Designing a minibinder against an Mrr domain protein

The target was the restriction endonuclease type IV Mrr domain-containing protein from Atopobium minutum.

Target sequence: MSRQRAKGTRFETAIVRWLCSRTNNDGSTIYRKALSGMRDTGDIHIEAHGMIGIIEAKDHKQVAHALVERWQGQTIAERNNAHAEFGLLVIHTAGCGATEKSPTFGRNVVRMTLRDLSRISSAVIRIDGHEDSLWVQITLDDLLTLLED

Starting binder sequence: MSRRRRRVPRIDVLSKDPEILEELASRIKAKEILYVDEEKGVYAFETEDDKIYIIRIASPEDDSLPSDLEKLKELIRVIKRRR

Modelled complex:
């Protein structure tokens, strides 16, 4: 078993546990997706505001800009494969804990397209024709606020 | 108790394009603009449903944690208290 695969699996589980504990979710609408094999549909299923989304989670030792751009493309592809209404990319951020018990876990960053932000946020900022071209970054702590709204 | 303080999200718009900065500023639909620093690309606004957001223009290469966020949140609280 590769160390990178095991590390990524632990981070996915941490995200689910952290989100569920902070939203009082019993796992019915936020959960790790089963390994069904053929199509990449993201790591985590999430429902918010009556919409279905996916979360792609990345926990790598070194995070270069070009790698993040590749991950952003993967997130859109997986959102589309899942027929999901939004897609989130959660990146284990340098200086933040990687487990749900860490006091800094909520500082890990979340990326999404501006379009997807407008679907899960009451602060709609719409730029027609830029559905997947502009990205935003928030923290997991901020994501909790958007999910609660 | 029903008294709850909503966290103020900071939304980093990832772009190096100055035209995107100008376009976003013109597209913020807000009940009230609370703070503007055009040189740093930082805006704070209140929506019609009374939620406050901070928008910052950031480089796509920016993977750091937000700096000075708590200072901006405190400034917004001071501004709202004077109303």
């Amino acid at each position: 078993m590769s160390r990178q695969r095991a590390k990524g699996t632990r981070f996915e589980t941490a995200i689910v546990r952290w989100l569920c504990s902070r939203t009082n979710n019993d796992g019915s609408t936020i959960y790790r997706k089963a390994l069904s094999g053929m199509r990449d549909t993201g790591d985590i299923h999430i429902e918010a505001h009556g919409m279905i989304g996916i979360i792609e989670a990345k926990d790598h030792k070194q995070v270069a800009h070009a790698l993040v751009e590749r991950w952003q493309g993967q997130t859109i592809a997986e959102r589309n494969n899942a027929h999901a209404e939004f897609g989130l990319l959660v990146i284990h951020t340098a200086g933040c804990g990687a487990t749900e018990k860490s006091p800094t876990f909520g500082r890990n960053v979340v990326r999404m397209t501006l379009r997807d932000l407008s679907r899960i946020s009451s602060a709609v900022i719409r730029i027609d024709g830029h559905e997947d071209s502009l990205w935003v970054q928030i923290t997991l702590d901020d994501l909790l606020t958007l999910l609660e709204d | 108790m029903s008294r709850r303080r909503r966290r103020v999200p900071r939304i980093d718009v990832l772009s190096k394009d100055p035209e995107i900065l100008e376009e976003l500023a013109s597209r913020i639909k807000a009940k009230e603009i609370l703070y503007v620093d055009e040189e740093k690309g930082v805006y704070a606004f209140e929506t019609e449903d009374d939620k406050i957001y901070i928008i910052r223009i950031a480089s796509p290469e920016d993977d750091s944690l937000p700096s000075d966020l708590e200072k901006l949140k405190e400034l917004i609280r001071v501004i709202k208290r004077r109303r």

All structures and binding outcomes described here were predicted by computer, and none came from an experiment.

1. Assuming the binder acquired Tyr53His, the complex was predicted to be far less stable. Tyr53, on the binder's fourth strand, had rested against target Ala123. Histidine instead contacted target Val124 and hydrogen-bonded to its backbone. The new bond apparently could not compensate for a smaller, more polar ring. The starting design remained the parent sequence, the best so far and the basis for the next variant.

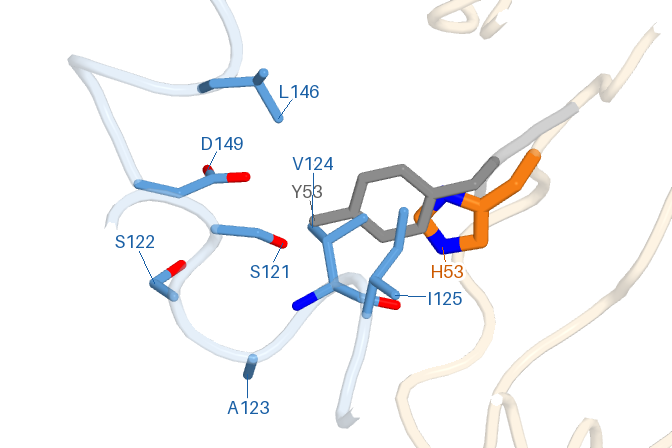
Binder mutation Tyr53His, with the old side chain gray, the new one orange, and target residues including Ala123 and Val124 blue. Each close-up shows one of several predicted models, with close polar atoms joined by dashes; the text follows the consensus of the predictions, so the two can differ.

2. Introducing Ile11Leu and Ile55Tyr gave a large decline in predicted binding. Ile11, on the binder's first strand, had nestled among target Leu117, Val136 and Ile138, while Ile55, on its fourth, met target Ile125. The variant could not be placed reliably on the target, so its contacts were unknown. Either mutation might have spoiled the hydrophobic fit, and neither was kept.

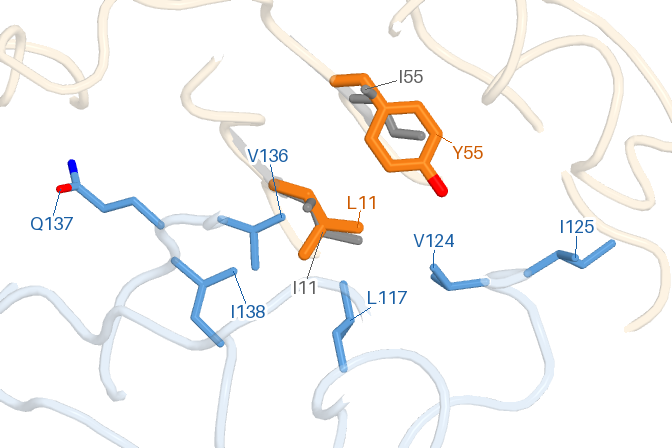
Ile11Leu and Ile55Tyr, with target Leu117, Ile125, Val136 and Ile138.

3. Under Leu14Ile, Tyr53Val and Glu61Ala, modelled binding was far worse. Binder Leu14, on the first strand, had paired its backbone with target Trp135 and also contacted target Arg111, Val136 and Gln137. Binder Tyr53 and loop residue Glu61 had touched target Ala123 and His65, respectively. No dependable arrangement of the complex emerged, and the loss could not be assigned to one mutation. The parent sequence stood.

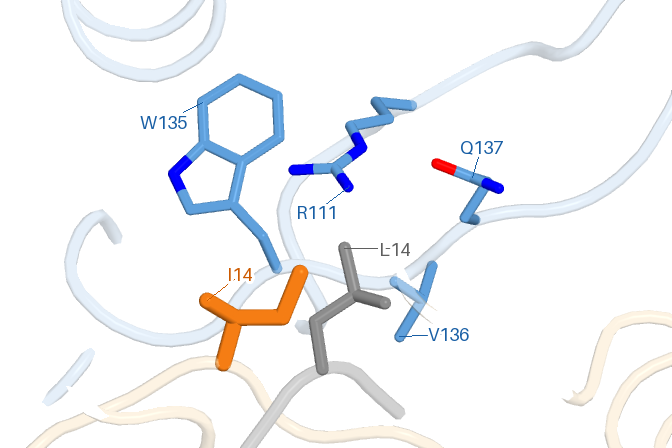
Leu14Ile, with target Arg111, Trp135, Val136 and Gln137.

4. With Ile20Val, Glu23Arg and Leu24Ile in the binder's first helix, the complex was predicted to be about as stable as before. Valine preserved the contact with target Leu134, and neither side chain at position 23 engaged the target consistently. Binder Ile24 settled against target Leu114, which leucine had only grazed. The helix seemed to tolerate modest hydrophobic reshaping, but the mutations were not carried forward.

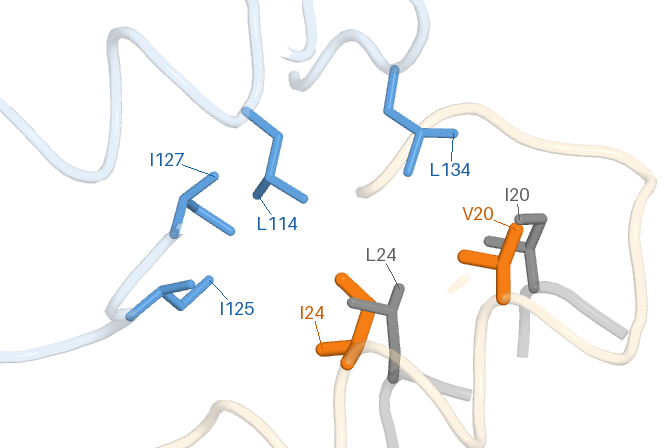
Leu24Ile and Ile20Val, with target Leu114, Ile125, Ile127 and Leu134.

5. Introducing Ile11Leu alone produced a steep decline in predicted binding, again without a trustworthy placement of the binder. This mutation was therefore sufficient to explain variant 2. Leucine is as large as isoleucine but branches one carbon farther from the backbone and favors strands less. The patch formed by target Leu117, Val136 and Ile138 probably required a particular shape as well as hydrophobicity. The parent sequence kept Ile11.

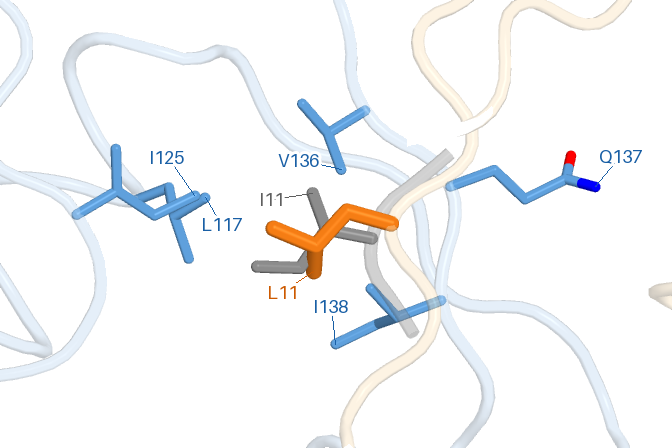
Ile11Leu, with target Leu117, Val136 and Ile138.

6. Under the loop mutations Arg7Tyr, Val8Ile and Leu65Arg, predicted binding was essentially unaffected. Binder Arg7 had formed a salt bridge with target Asp142. Tyrosine hydrogen-bonded to that residue and also lay against target Asp141 and Thr145, perhaps an even exchange. Binder position 8 stayed peripheral, while position 65 lost contact with target Thr93 and Cys96. The parent sequence was unchanged.

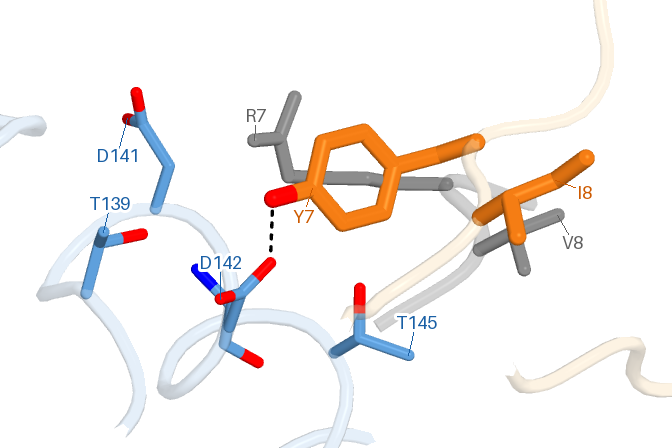
Arg7Tyr and Val8Ile, with target Asp141, Asp142 and Thr145.

7. Once the binder acquired Arg10Met, the complex was predicted to be more stable. This first-strand position made a backbone hydrogen bond to target Asp142 both before and after, so its own contacts did not explain the gain. Elsewhere, hydrogen bonds appeared from the backbone of binder Arg7 to target Thr145 and from binder Thr47 to target Ser122. This variant became the parent sequence.

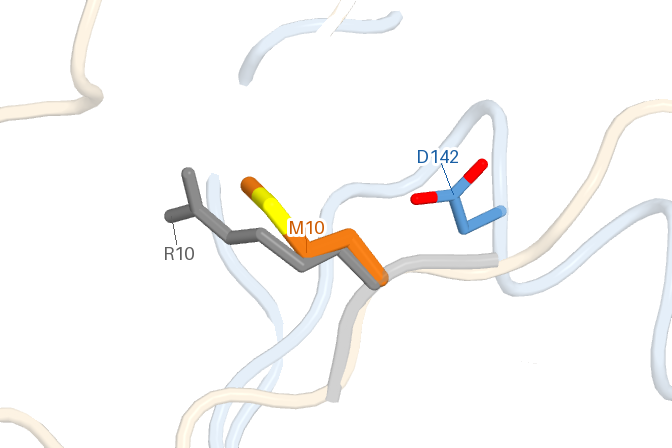
Arg10Met, with target Asp142.

8. Introducing Tyr53Ile and Pro60Arg brought a large decline in computed binding. In this parent sequence, binder Tyr53 had covered target Ser122 and Ala123 and hydrogen-bonded to the serine, whereas isoleucine only brushed target Ser121. In the binder's loop, Arg60 lacked proline's backbone hydrogen bonds to target His65 and Arg111. Binder Arg6 also let go of target Thr145 and Asp149. Either mutation could have been responsible, and both were discarded.

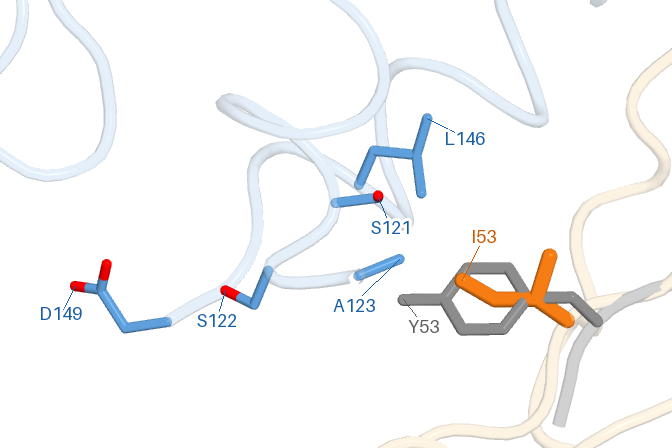
Tyr53Ile, with target Ser121, Ser122 and Ala123.

9. Under Asp12Gln, Asp62Glu and Leu65Met, predicted binding was better. Binder Gln12 preserved the strand pairing with target Gln137. In the binder's loop, Glu62 made backbone hydrogen bonds to target Arg111 and Gln137, which aspartate had scarcely reached. Binder Met65 lay across target Gln137, Ile138 and Thr139, whereas leucine had lacked a regular partner in this parent sequence. A better-seated loop was a plausible cause, although no mutation was isolated. All three were carried forward.

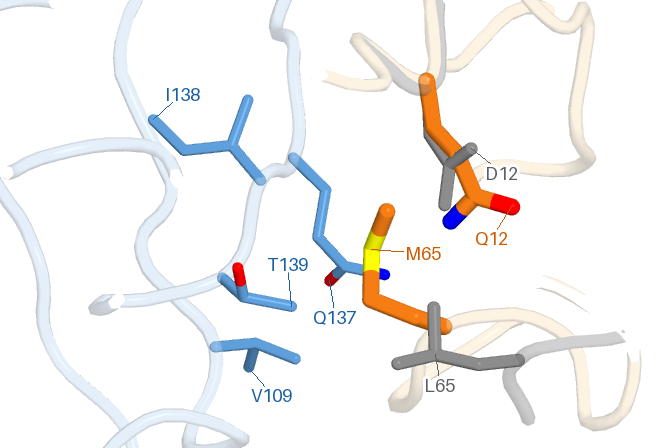
Asp12Gln and Leu65Met, with target Gln137, Ile138 and Thr139.

10. Assuming the binder took on Met10Asn, Lys51Arg and Glu62Asp, the complex was expected to be less stable. Binder Asn10 retained the backbone bond to target Asp142, and Arg51, on the binder's fourth strand, gained a salt bridge to target Asp149. However, binder Asp62 lost the backbone bond to target Arg111, and binder Lys73 lost its salt bridge to target Asp142. Removing Met10, Glu62 or both may have been costly, and the parent sequence stood.

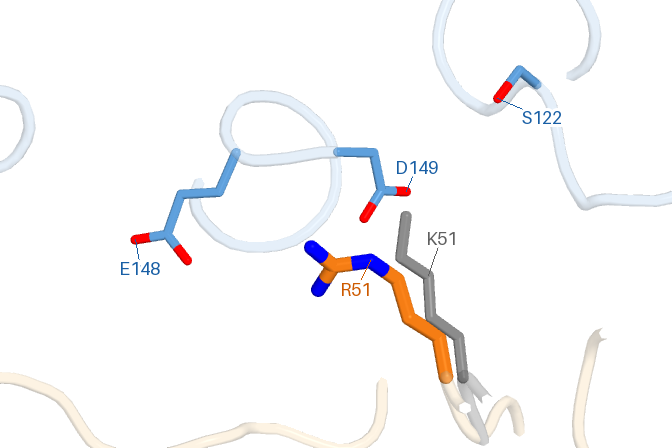
Lys51Arg, with target Ser122, Glu148 and Asp149.

11. Introducing Lys51Trp and Glu61Tyr gave no clear shift in predicted binding. Tryptophan kept the contact with target Asp149 and added target Thr145, while tyrosine leaned on target His65 as glutamate had. The binder's first helix gained hydrophobic contacts, but its Asp49 and Ile55 lost their interactions with target Ser122 and Ile125, respectively. The extra aromatic bulk seemed to offer no net advantage and was not retained.

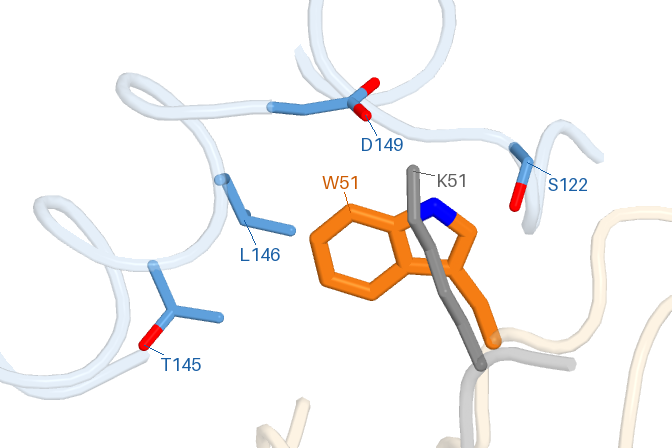
Lys51Trp, with target Thr145 and Asp149.

12. Under Glu23Leu, Asp63Phe and Met65Leu, modelled binding was about the same. Binder position 23 remained disengaged. In the binder's loop, Phe63 spread over target Val63, Ala64, His65, Val68 and Arg111, where aspartate had made only glancing contact with the target. Binder Leu65 held target Ile138 and Thr139 but lost Gln137, and binder Pro60 lost its bond to target His65. Gains and losses may have cancelled, and the parent sequence stayed.

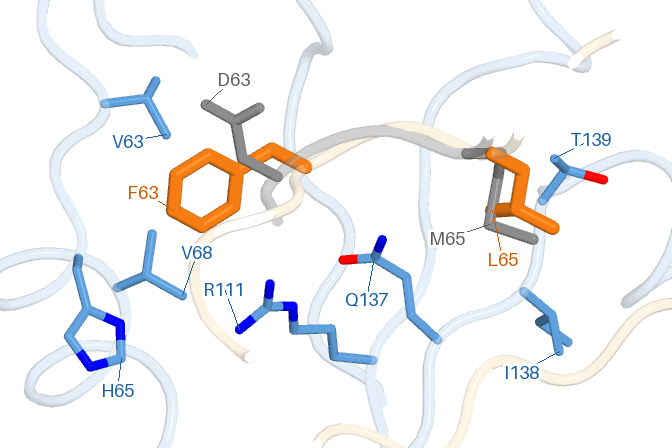
Asp63Phe and Met65Leu, with target His65, Val68, Arg111, Ile138 and Thr139.

13. With Arg7Met and Ser64Asn in the binder's loops, the complex was predicted to be less stable. In this parent sequence, Arg7 had contacted target Thr145 and formed a salt bridge with target Glu148, but uncharged methionine merely skimmed the threonine. Binder Asn64 lost serine's backbone bond to target Gln137, and neighboring binder residues Pro60 and Glu62 lost theirs to target His65 and Arg111, respectively. Loosening of either loop could have mattered, and both mutations were dropped.

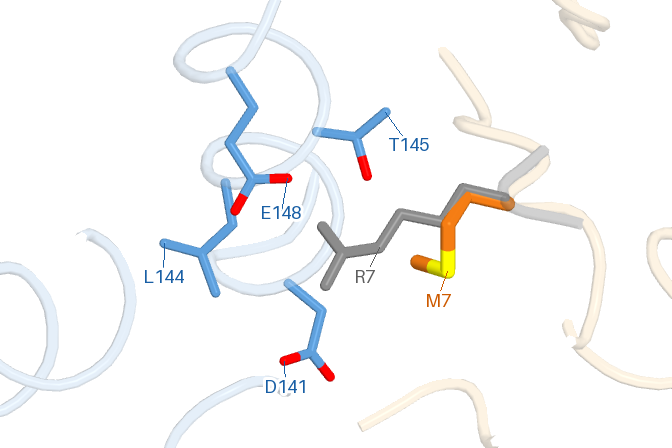
Arg7Met, with target Thr145 and Glu148.

14. Introducing Arg27Gly and Leu69Glu yielded an improvement in predicted binding. Arg27, in the binder's first helix, had hovered near target Arg126. Glycine formed a backbone-to-backbone hydrogen bond with that residue, perhaps because removing a bulky positive side chain allowed a closer approach. In the binder's second helix, Leu69 had only grazed target Thr139, whereas glutamate formed a salt bridge with target Arg107 despite the like charge of nearby target Asp142. Both mutations entered the parent sequence, their separate contributions unknown.

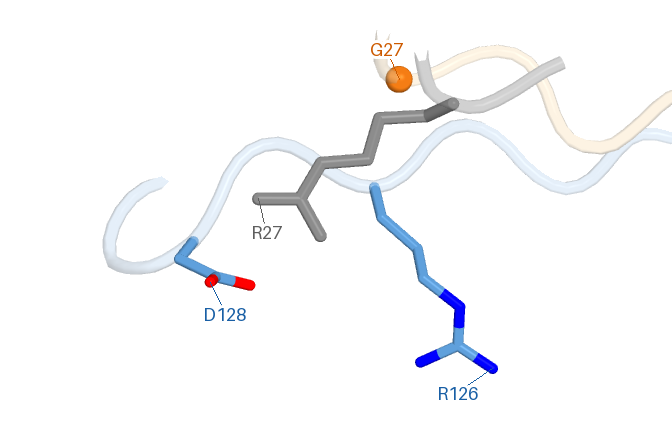
Arg27Gly, with target Arg126 and Asp128.

15. Under Arg6Lys, Lys29Asn and Lys51Ala, computed binding was largely unaffected. Binder positions 6 and 51 both lost salt bridges to target Asp149. Binder loop residue Asn29 kept the backbone pairing with target Val124 while removing a positive charge near target Arg126. Either the salt bridges contributed little, as is common on exposed surfaces, or reduced repulsion may have offset their loss. The variant was not adopted.

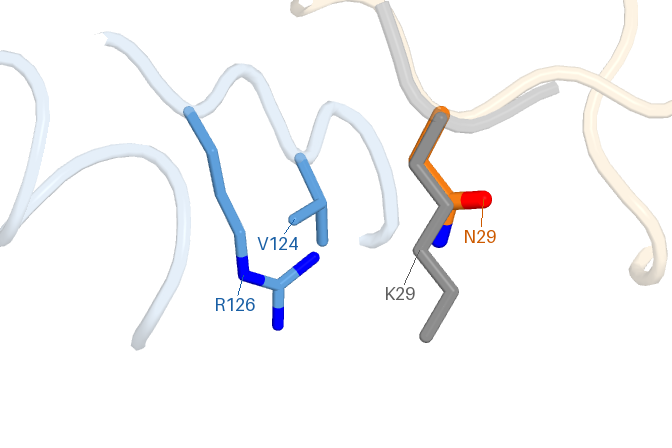
Lys29Asn, with target Val124 and Arg126.

16. Assuming the binder acquired Phe45Leu, Pro60Ala and Glu62Tyr, the complex was predicted to be less stable. Leu45, on the binder's third strand, lost phenylalanine's contact with target Ala123, and binder Ala60 lost the backbone bonds to target His65 and Arg111. Binder Tyr62 touched target His65 and kept the bond to Arg111, but not the one to Gln137. Losing proline's rigidity may have loosened the loop, though the other mutations could also have contributed. None was kept.

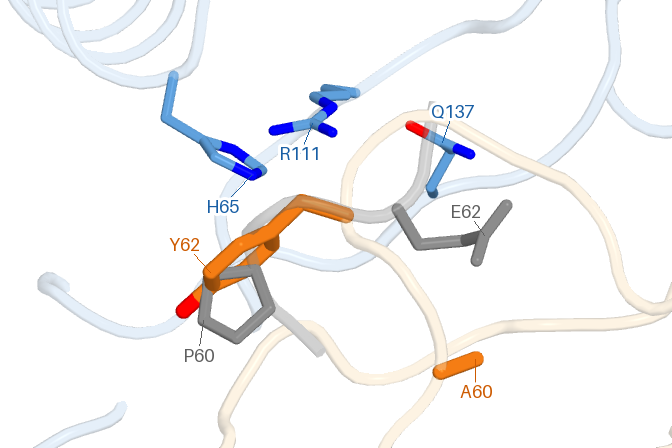
Glu62Tyr and Pro60Ala, with target His65, Arg111 and Gln137.

17. Introducing Glu23Asp produced no appreciable shift in predicted binding. In this parent sequence, binder Glu23 had rested on target Ile127, which the shorter aspartate hardly reached. That contact was probably dispensable, in keeping with the neutral variants that carried arginine or leucine here. The parent sequence retained glutamate.

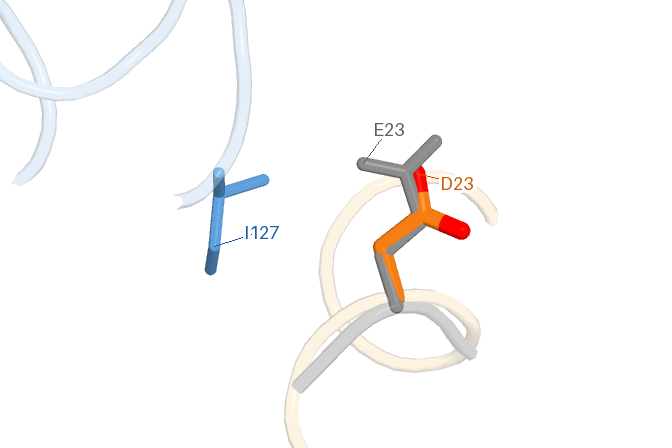
Glu23Asp, with target Ile127.

18. Under Tyr53Met, predicted binding was about the same. Methionine lost tyrosine's hydrogen bonds to target Ser122 but still covered target Ser122 and Ala123, although binder Thr47 lost its bond to the former and binder Phe45 its contact with the latter. Considered alongside histidine, valine and isoleucine at this position, the result suggested that a long, largely nonpolar side chain mattered more than hydrogen bonding. Tyrosine stayed in the parent sequence.

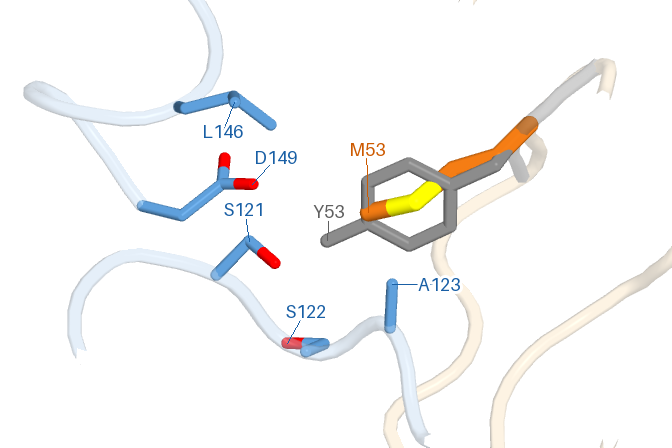
Tyr53Met, with target Ser122, Ala123 and Leu146.

The best design overall was variant 14, which carried Arg10Met, Asp12Gln, Arg27Gly, Asp62Glu, Leu65Met and Leu69Glu. It was predicted to bind far better than the starting design, and its interface was modelled with confidence.

Final binder sequence: MSRRRRRVPMIQVLSKDPEILEELASGIKAKEILYVDEEKGVYAFETEDDKIYIIRIASPEEDSMPSDEEKLKELIRVIKRRR

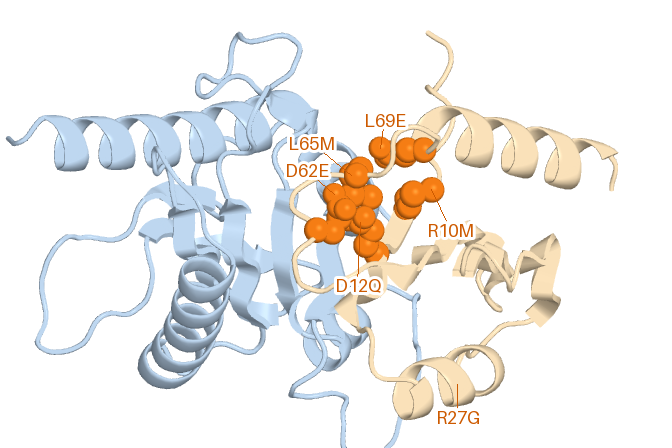
The whole final complex, with the target pale blue, the binder pale orange, and side chains that differ from the start as orange spheres.

The predictions favored a binder whose first strand paired with target Trp135 and Gln137 through the backbones of binder Leu14 and Gln12. The clearest side-chain requirement was isoleucine at binder position 11, against target Leu117, Val136 and Ile138. A second anchor was a long, largely nonpolar residue at binder position 53, either tyrosine or methionine, over target Ser122 and Ala123. Methionine at binder position 10 was the only individually demonstrated gain, although its direct contacts did not show why.

On the less specific evidence of combined mutations, the predictions also favored a binder loop with Pro60, Glu62 and Ser64, whose backbone could bond to target His65, Arg111 and Gln137, followed by methionine or leucine at position 65 against target Ile138 and Thr139. Binder Gly27 beside target Arg126 and binder Glu69 opposite target Arg107 were favored as a pair. Binder positions 23 and 51 accepted varied side chains.

The predictions argued most clearly against leucine at binder position 11 and histidine at 53. They also suggested caution with short branched residues at 53, methionine at 7, and replacement of binder Leu14, Phe45, Pro60, Glu62 or Ser64. Variants that added aromatic residues at binder positions 7, 51, 61 or 63 brought no predicted gain, even where the new side chain touched more of the target.